User: Which surface does this minibinder cover on its target, a Sphingomonas serine hydrolase?

Target: MDSRRLNLIALVPENAVSIFDRFREFPRFGEMQQIAVRGRTVAERNAMAARIDAAVSMSDRAVMLLAQGTACAAAAWWARLSPRSYTANVSGALLVAPEGAGRGRQSFASPKLTLPFPSIVVGADDEMQRLGVEWGSRLIDGPLLTTATAPTGRLRTIIERFTAAVVERDVEAAYRILHAIGDR

Starting binder: MDEDFFRRFREWFRENGNPEDRELFLIFMYMMFLAMIYGHPDLAPRIAEALRRFLDALEGDDDFFDR

The two are predicted to dock like this:
């Protein structure tokens, strides 16, 4: 476990507070780098993609992407457009998509393309959930970060979604992605 | 190794987690395990077994759910 730590790249919409900062204190993570997502112009999208490319290529270990809100679409967009030499160093992505996250498609075209790494789409945004099917993502629906008054037992409900059969299916899905990309 | 990791996770969570953080962090840890399986195919059966043990330990931990 320790020798296989991941570096984290958090894609956060410009001017948003990162929801992932809460995880910096857990000692199992390598470094966490934050990249502000800006995409109003072609120049902004290209600059953001170059920042992600650089962060992935300079990482001394495998990278997991974290994206929140409208930045979820940017993560998928980057994965489609970047050379395999960059995406091959990404081992997974967590895409946190509360209602409204689908607006990110206005700046980042979201093609129907299986992502070249395993991923989870979590949150209530209907468009992101539907795109997650096309991306090959594990879907976890519902209002994750807007549940300040969440019902008692929500955490148990989340854990119950990870039955042994579901875990095996997710593991097999990750293997299928690895084999489809080949040459690792 | 894996048991030491689960112990540290549970200790961290008891000291630092609030209900909303617990849900997101659990999903994050799950994604991290999948990413490690993807990145280490020669160790994937061991990592998958560790993931199952992690989830089983949480499911049986009444303190984790009651906090």
């Amino acid at each position: 476990m320790d020798s296989r730590r991941l570096n984290l790249i958090a894609l956060v919409p410009e001017n948003a507070v990162s929801i992932f900062d809460r995880f910096r204190e857990f000692p199992r993570f390598g470094e966490m780098q934050q990249i502000a997502v800006r995409g109003r112009t072609v120049a902004e999208r290209n600059a953001m993609a170059a920042r992600i490319d650089a962060a992935v290529s300079m990482s001394d270990r495998a990278v997991m992407l974290l994206a929140q809100g409208t930045a979820c679409a940017a993560a998928a967009w980057w994965a489609r457009l970047s050379p395999r030499s960059y995406t091959a160093n990404v081992s997974g992505a967590l895409l946190v998509a509360p209602e409204g996250a689908g607006r990110g498609r206005q700046s980042f075209a979201s093609p129907k393309l299986t992502l070249p790494f395993p991923s989870i789409v979590v949150g209530a945004d209907d468009e992101m959930q539907r795109l997650g099917v096309e991306w090959g993502s594990r879907l976890i629906d519902g209002p994750l970060l807007t549940t300040a008054t969440a019902p008692t037992g929500r955490l148990r409900t989340i854990i119950e979604r990870f039955t042994a059969a579901v875990v095996e299916r997710d593991v097999e899905a990750a293997y299928r992605i690895l084999h489809a990309i080949g040459d690792r | 190794m894996d048991e030491d990791f689960f112990r540290r996770f549970r200790e961290w969570f008891r000291e630092n987690g609030n209900p909303e953080d617990r849900e997101l962090f659990l999903i994050f840890m799950y994604m991290m395990f999948l990413a490690m399986i993807y990145g280490h195919p020669d160790l994937a059966p061991r990592i998958a077994e560790a993931l199952r043990r992690f989830l089983d330990a949480l499911e049986g931990d009444d303190d984790f759910f009651d906090r």

Advisor: The binder's helix 2 lies across hydrophobic strands bearing target Met64, Leu94 and Ile120. Helix 1 meets target Phe26 and Arg28, while helices 3 and 4 reach the target helix carrying Ile159 and Phe162. All structures and changes in binding here are computed, not measured. Each mutant is built on and compared with the template, the best design so far.

User: Identify the impact of N16D, F33N and A44Y on predicted binding strength.

Advisor: Binder Ala44 in helix 3 touches target Tyr175; binder Asn16 and Phe33 lack steady partners. Predicted strength decreases greatly. No reliable pose emerges, so contacts cannot explain why.

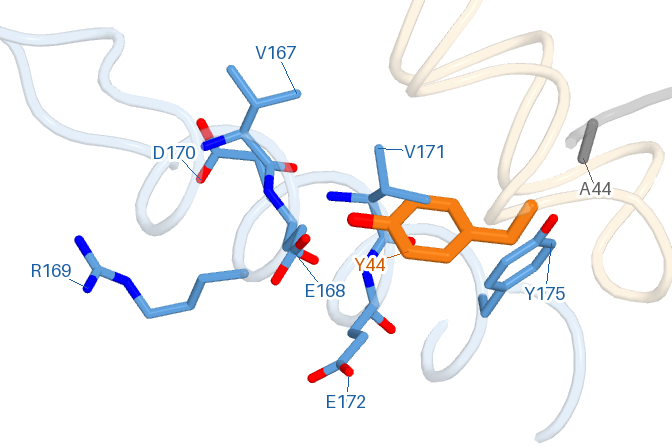
A44Y overlaid on the template's pose near target Val171 and Tyr175, with the old side chain gray, the new orange and target residues blue. Only one of the repeated predictions is pictured each time, with dashes for its possible hydrogen bonds; some don't hold up in repeat predictions, and the text doesn't count them.

User: Which way does Y38H shift computed affinity?

Advisor: Binder Tyr38 in helix 2 contacts target Ser91, Pro118, Ile177 and Leu178 and hydrogen-bonds to target Pro116's backbone. Predicted affinity moves upward, and this becomes the template. Histidine keeps only target Pro118; the smaller ring may fit more easily, though contacts alone don't explain the gain.

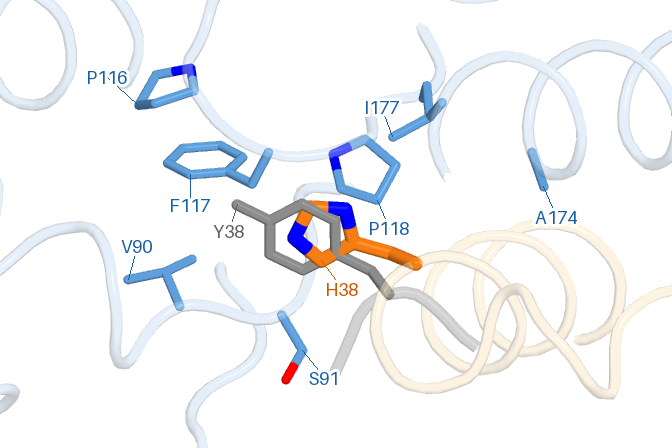
Y38H beside target Ser91, Pro116 and Pro118.

User: Are R8E, W12F and F65Q expected to reduce binding?

Advisor: In helix 1, binder Arg8 meets target Arg28, and binder Trp12 meets target Phe23, Glu25 and Phe26. Binder Phe65 in helix 4 covers target Thr152, Leu155, Arg156 and Ile159. Yes, predicted binding falls. The pose shifts and binder Glu8 forms a salt bridge with target Arg28, but lost packing at the other two positions probably outweighs it.

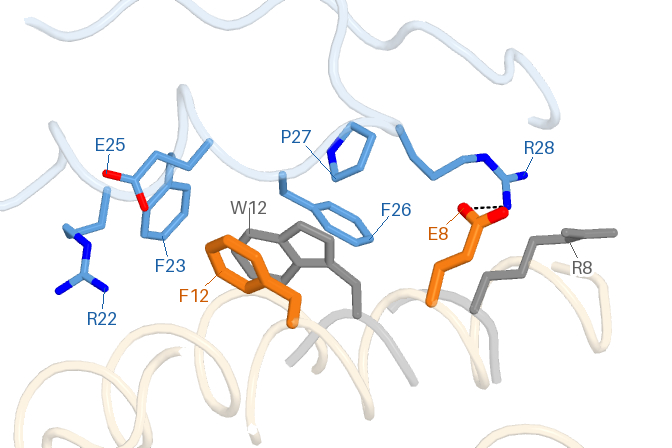
W12F and R8E near target Phe23, Phe26 and Arg28.

User: How do D2N, A35L and L55N affect predicted binding strength?

Advisor: Binder Asp2, in a loop, pairs with target Arg28; binder Ala35 in helix 2 touches target Ser91; binder Leu55 in helix 3 meets target Ile159 and Phe162. Modelled strength decreases sharply. The binder docks differently, its Leu35 against target Phe23 and Leu94. Leucine may not fit alanine's original place, but no substitution is isolated.

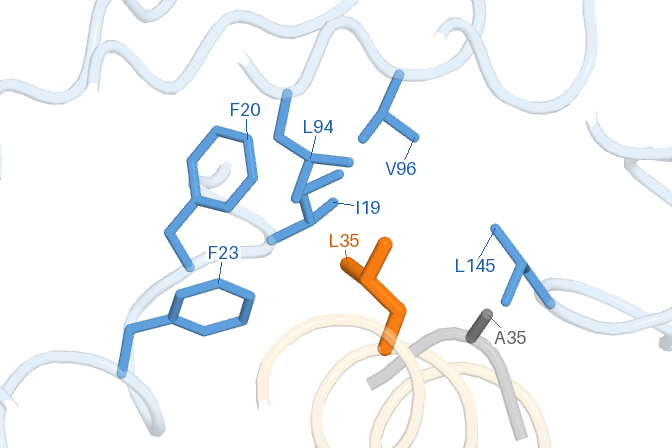
A35L near target Phe23 and Leu94, with the template overlaid on the mutant's pose.

User: Predict how G17M shifts affinity.

Advisor: Binder Gly17, in the loop before helix 2, has no steady partner. Expected affinity drops. Methionine reaches target Phe23, but the pose moves and binder Phe5 leaves target Phe29. The turn may need glycine's flexibility.

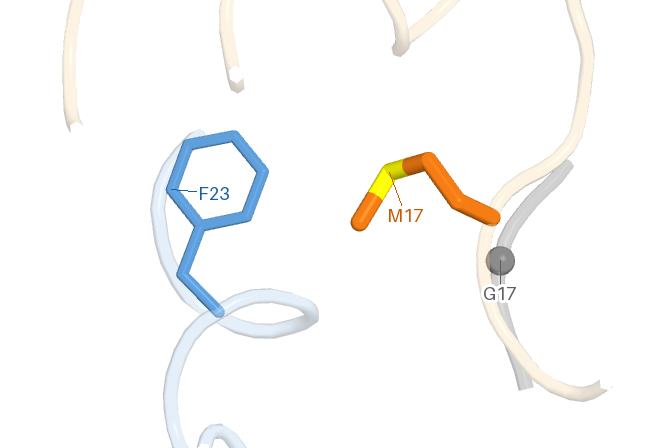
G17M near target Phe23, with the template overlaid on the mutant's pose.

User: Does W12F alone reduce modelled binding?

Advisor: Binder Trp12 spans target Phe23, Glu25 and Phe26. Yes, predicted binding falls steeply, more than when R8E and F65Q accompany it. Phenylalanine misses target Phe23 and the pose shifts, suggesting that tryptophan's larger ring is needed to span this patch.

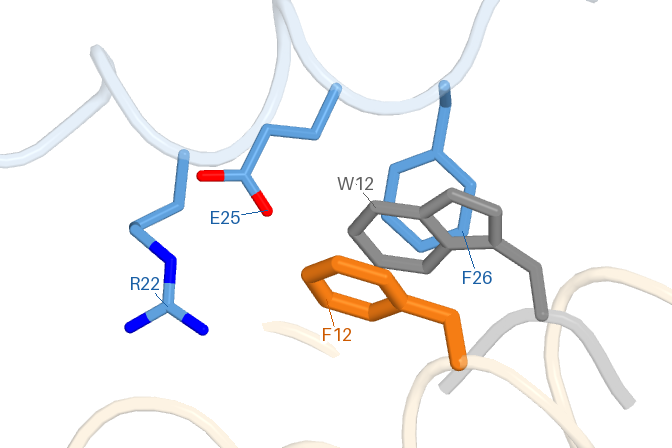
W12F near target Glu25 and Phe26, with the template overlaid on the mutant's pose.

User: What is the impact of E20K, L58M and F65M?

Advisor: Binder Glu20 in helix 2 touches target Thr146 and Ala148, binder Leu58 in helix 3 grazes target Ile159, and binder Phe65 covers the patch around target Arg156. Computed strength is essentially unaffected, so the template stays. Binder Lys20 nears the like-charged target Arg22, while binder Met65 preserves phenylalanine's contacts, plausibly because it too is large and hydrophobic.

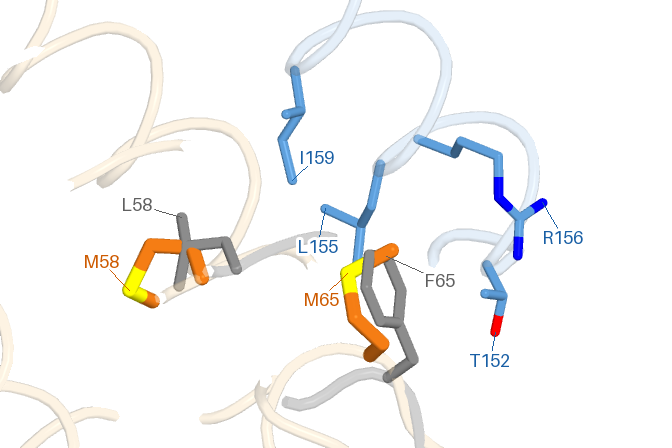
F65M and L58M near target Thr152, Leu155, Arg156 and Ile159.

User: In which direction is Y30D expected to move affinity?

Advisor: Binder Tyr30 in helix 2 rests against target Ile120, Arg138 and Phe162. Predicted affinity drops far, leaving no dependable pose. Aspartate probably loses the ring's packing and puts charge beside hydrophobic side chains.

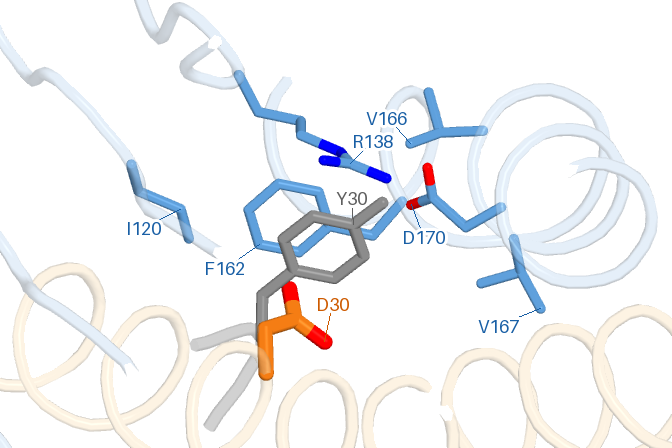
Y30D overlaid on the template's pose near target Ile120, Arg138 and Phe162.

User: Do D4E, R8E and L51K weaken computed binding?

Advisor: Binder Asp4 in helix 1 and Leu51 in helix 3 lack steady contacts in the template; binder Arg8 faces target Arg28. No, predicted binding increases, making this the template. Binder Glu8 bridges to target Arg28 and touches target Phe26, binder Lys51 hydrogen-bonds to the backbone of target Phe162 and Thr163, and binder Glu4 stays free. Turning repulsion into attraction and adding hydrogen bonds may both help, but their shares cannot be separated.

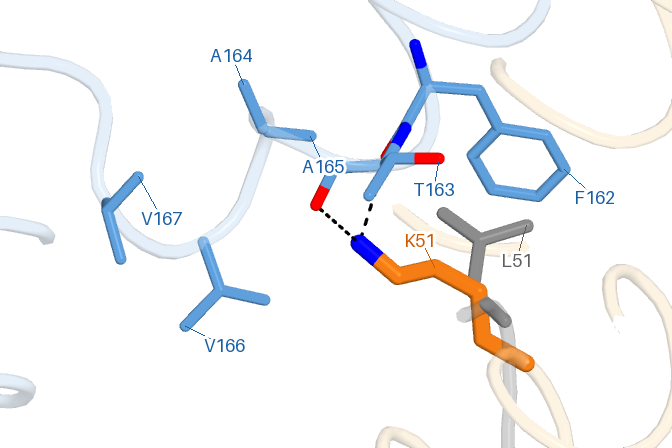
L51K beside target Phe162 and Thr163.

User: Identify the impact of F65Q alone.

Advisor: Binder Phe65 now lies against target Thr152, Arg156 and Ile159. Predicted strength decreases greatly. The pose shifts and glutamine only brushes target Thr152. Given methionine's earlier tolerance, hydrophobic bulk seems to matter more than aromaticity.

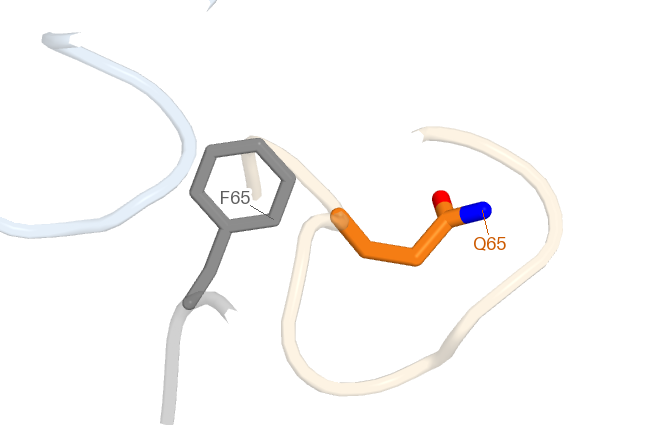
F65Q, with the template overlaid on the mutant's pose.

User: Which way do F13L, D21T and M29H shift predicted affinity?

Advisor: Binder Phe13 in helix 1 touches target Phe23. In helix 2, binder Asp21 pairs with target Arg22, and binder Met29 meets target Phe162. Expected affinity plunges, with no trustworthy pose. Losing the salt bridge, the hydrophobic packing or both could be responsible.

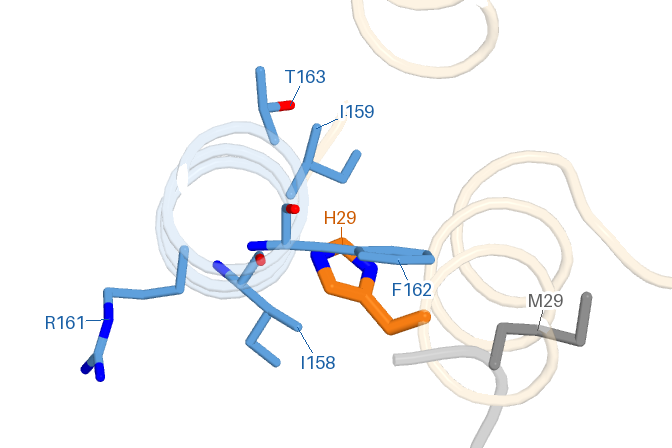
M29H overlaid on the template's pose near target Ile159 and Phe162.

User: Are L34M, A44E and D66L predicted to reduce binding?

Advisor: Binder Leu34 in helix 2 contacts target Pro118, Ile120 and Arg138; binder Ala44 and Asp66, in helices 3 and 4, have no steady partners. Yes, modelled binding weakens greatly. In a shifted pose, methionine retains only target Ile120. That may contribute, although the other substitutions, still without partners, could affect the fold.

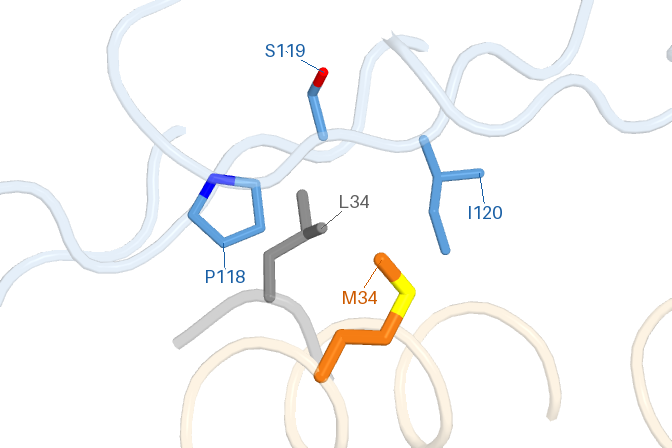
L34M near target Pro118 and Ile120, with the template overlaid on the mutant's pose.

User: What does L34F do to modelled binding strength?

Advisor: Binder Leu34 sits among target Pro118, Ile120 and Arg138. Predicted strength decreases sharply. Phenylalanine loses target Ile120, and binder Phe9 and Trp12 leave target Phe23 as the pose shifts. The site seems to prefer leucine's shape over hydrophobicity alone.

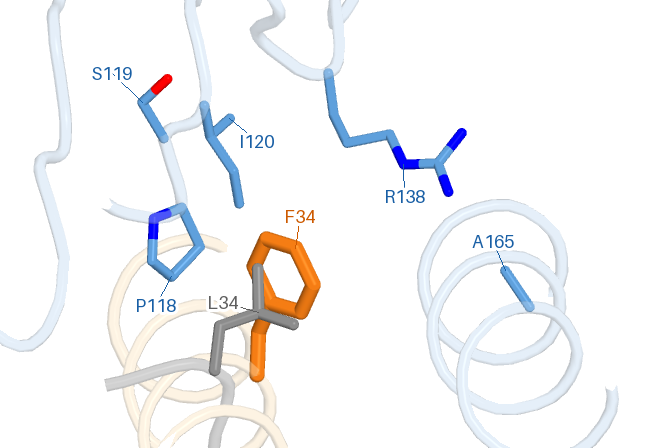
L34F beside target Pro118, Ile120 and Arg138.

User: Predict the direction for F6P.

Advisor: Binder Phe6 in helix 1 only grazes target Phe162. Computed affinity moves steeply downward. Proline has no steady contact, and binder Phe9, Trp12 and Phe13 all lose target Phe23. Lacking a backbone amide hydrogen, proline probably distorts the helix presenting those rings.

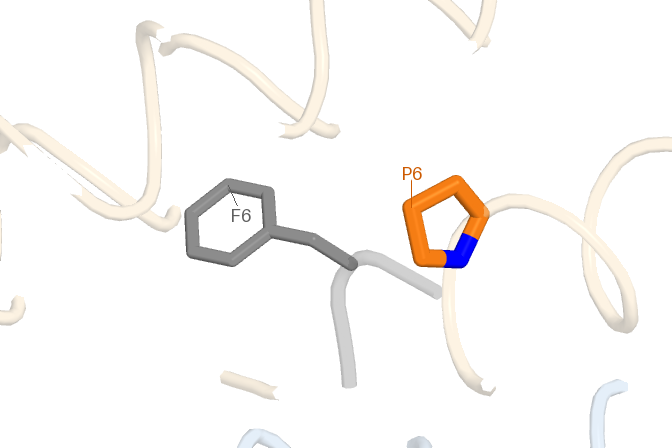
F6P, with the template overlaid on the mutant's pose.

User: Do F9Y, F28L and Y30E reduce predicted binding?

Advisor: Binder Phe9 in helix 1 meets target Phe23, Phe26 and Phe29. In helix 2, binder Phe28 reaches target Met64, Leu66 and Leu94, and binder Tyr30 covers target Ile120 and Phe162. Yes, predicted binding falls greatly, with no convincing pose. Glutamate may repeat aspartate's problem at binder position 30, but any of these substitutions could contribute.

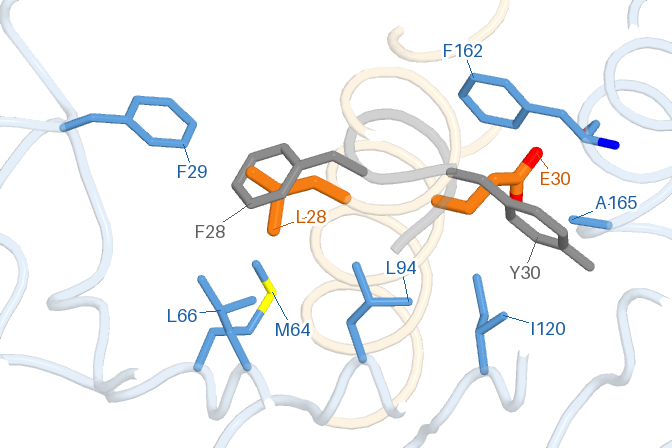
F28L and Y30E overlaid on the template's pose near target Met64, Leu94, Ile120 and Phe162.

User: Identify the impact of F9W, I27V and L58A.

Advisor: Binder Phe9 occupies that aromatic cluster, binder Ile27 in helix 2 contacts target Leu94, Val122, Ile140 and Ile158, and binder Leu58 touches target Ile159. Expected strength decreases greatly, and the placement is uncertain. Tryptophan may crowd its site while the smaller residues leave gaps.

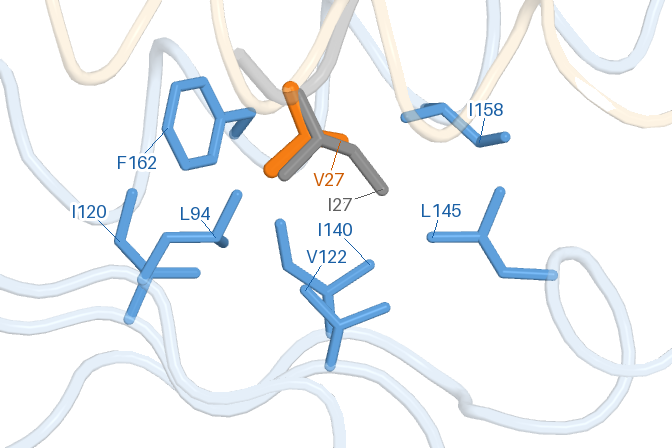
I27V among target Leu94, Val122, Ile140 and Ile158.

User: Which way does F9P shift computed affinity?

Advisor: Binder Phe9 nestles among target Phe23, Phe26 and Phe29. Predicted affinity drops steeply, and no pose is reliable. Proline removes the aromatic ring and probably disrupts helix 1.

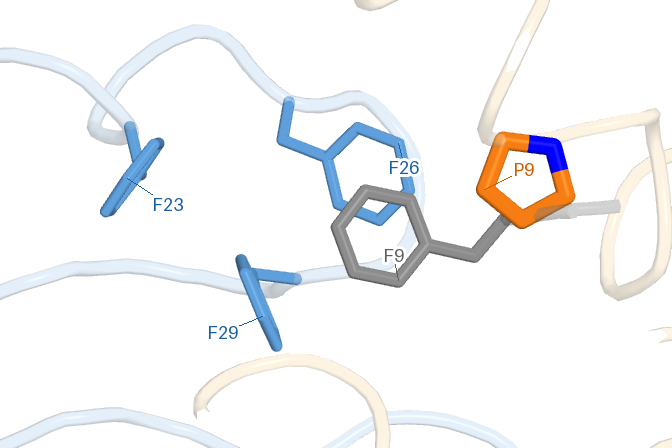
F9P near target Phe23, Phe26 and Phe29.

User: Which design is best overall, and what does this target want?

Advisor: The best carries D4E, R8E, Y38H and L51K, and is predicted to bind far better than the start.

Final binder: MDEEFFREFREWFRENGNPEDRELFLIFMYMMFLAMIHGHPDLAPRIAEAKRRFLDALEGDDDFFDR

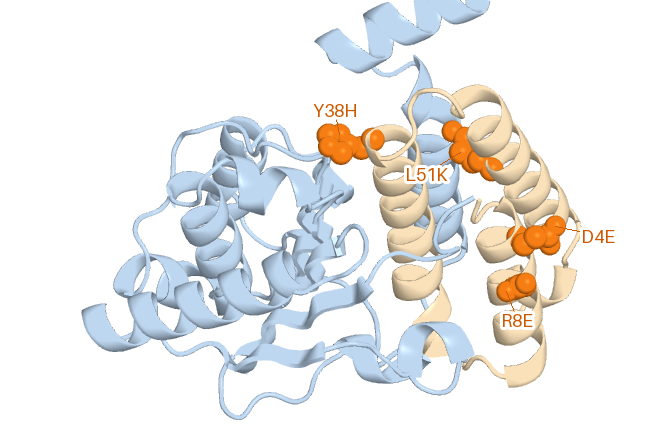
The final complex, with the target pale blue, the binder pale orange and side chains that differ from the start as orange spheres.

The predictions favor an intact binder helix 1 presenting aromatic Phe9, Trp12 and Phe13 to the patch around target Phe23. Along helix 2, they favor hydrophobic binder Ile27, Phe28 and Met31 on the strands, a ring at position 30 and leucine at 34. The case for binder Phe13, Ile27, Phe28 and Met31 rests on contacts or combined substitutions only. Binder position 65 appears to need a large hydrophobic side chain, position 38 favors histidine over tyrosine, and position 17 glycine over methionine.

At the edges, the favored design sets acidic binder Glu8, Asp21 and Glu23 against target Arg28, Arg22 and Arg154 respectively, with binder Lys51 reaching the target's backbone. The predictions argue against proline in binder helix 1, a smaller ring at position 12, acids at 30, phenylalanine at 34 and glutamine at 65.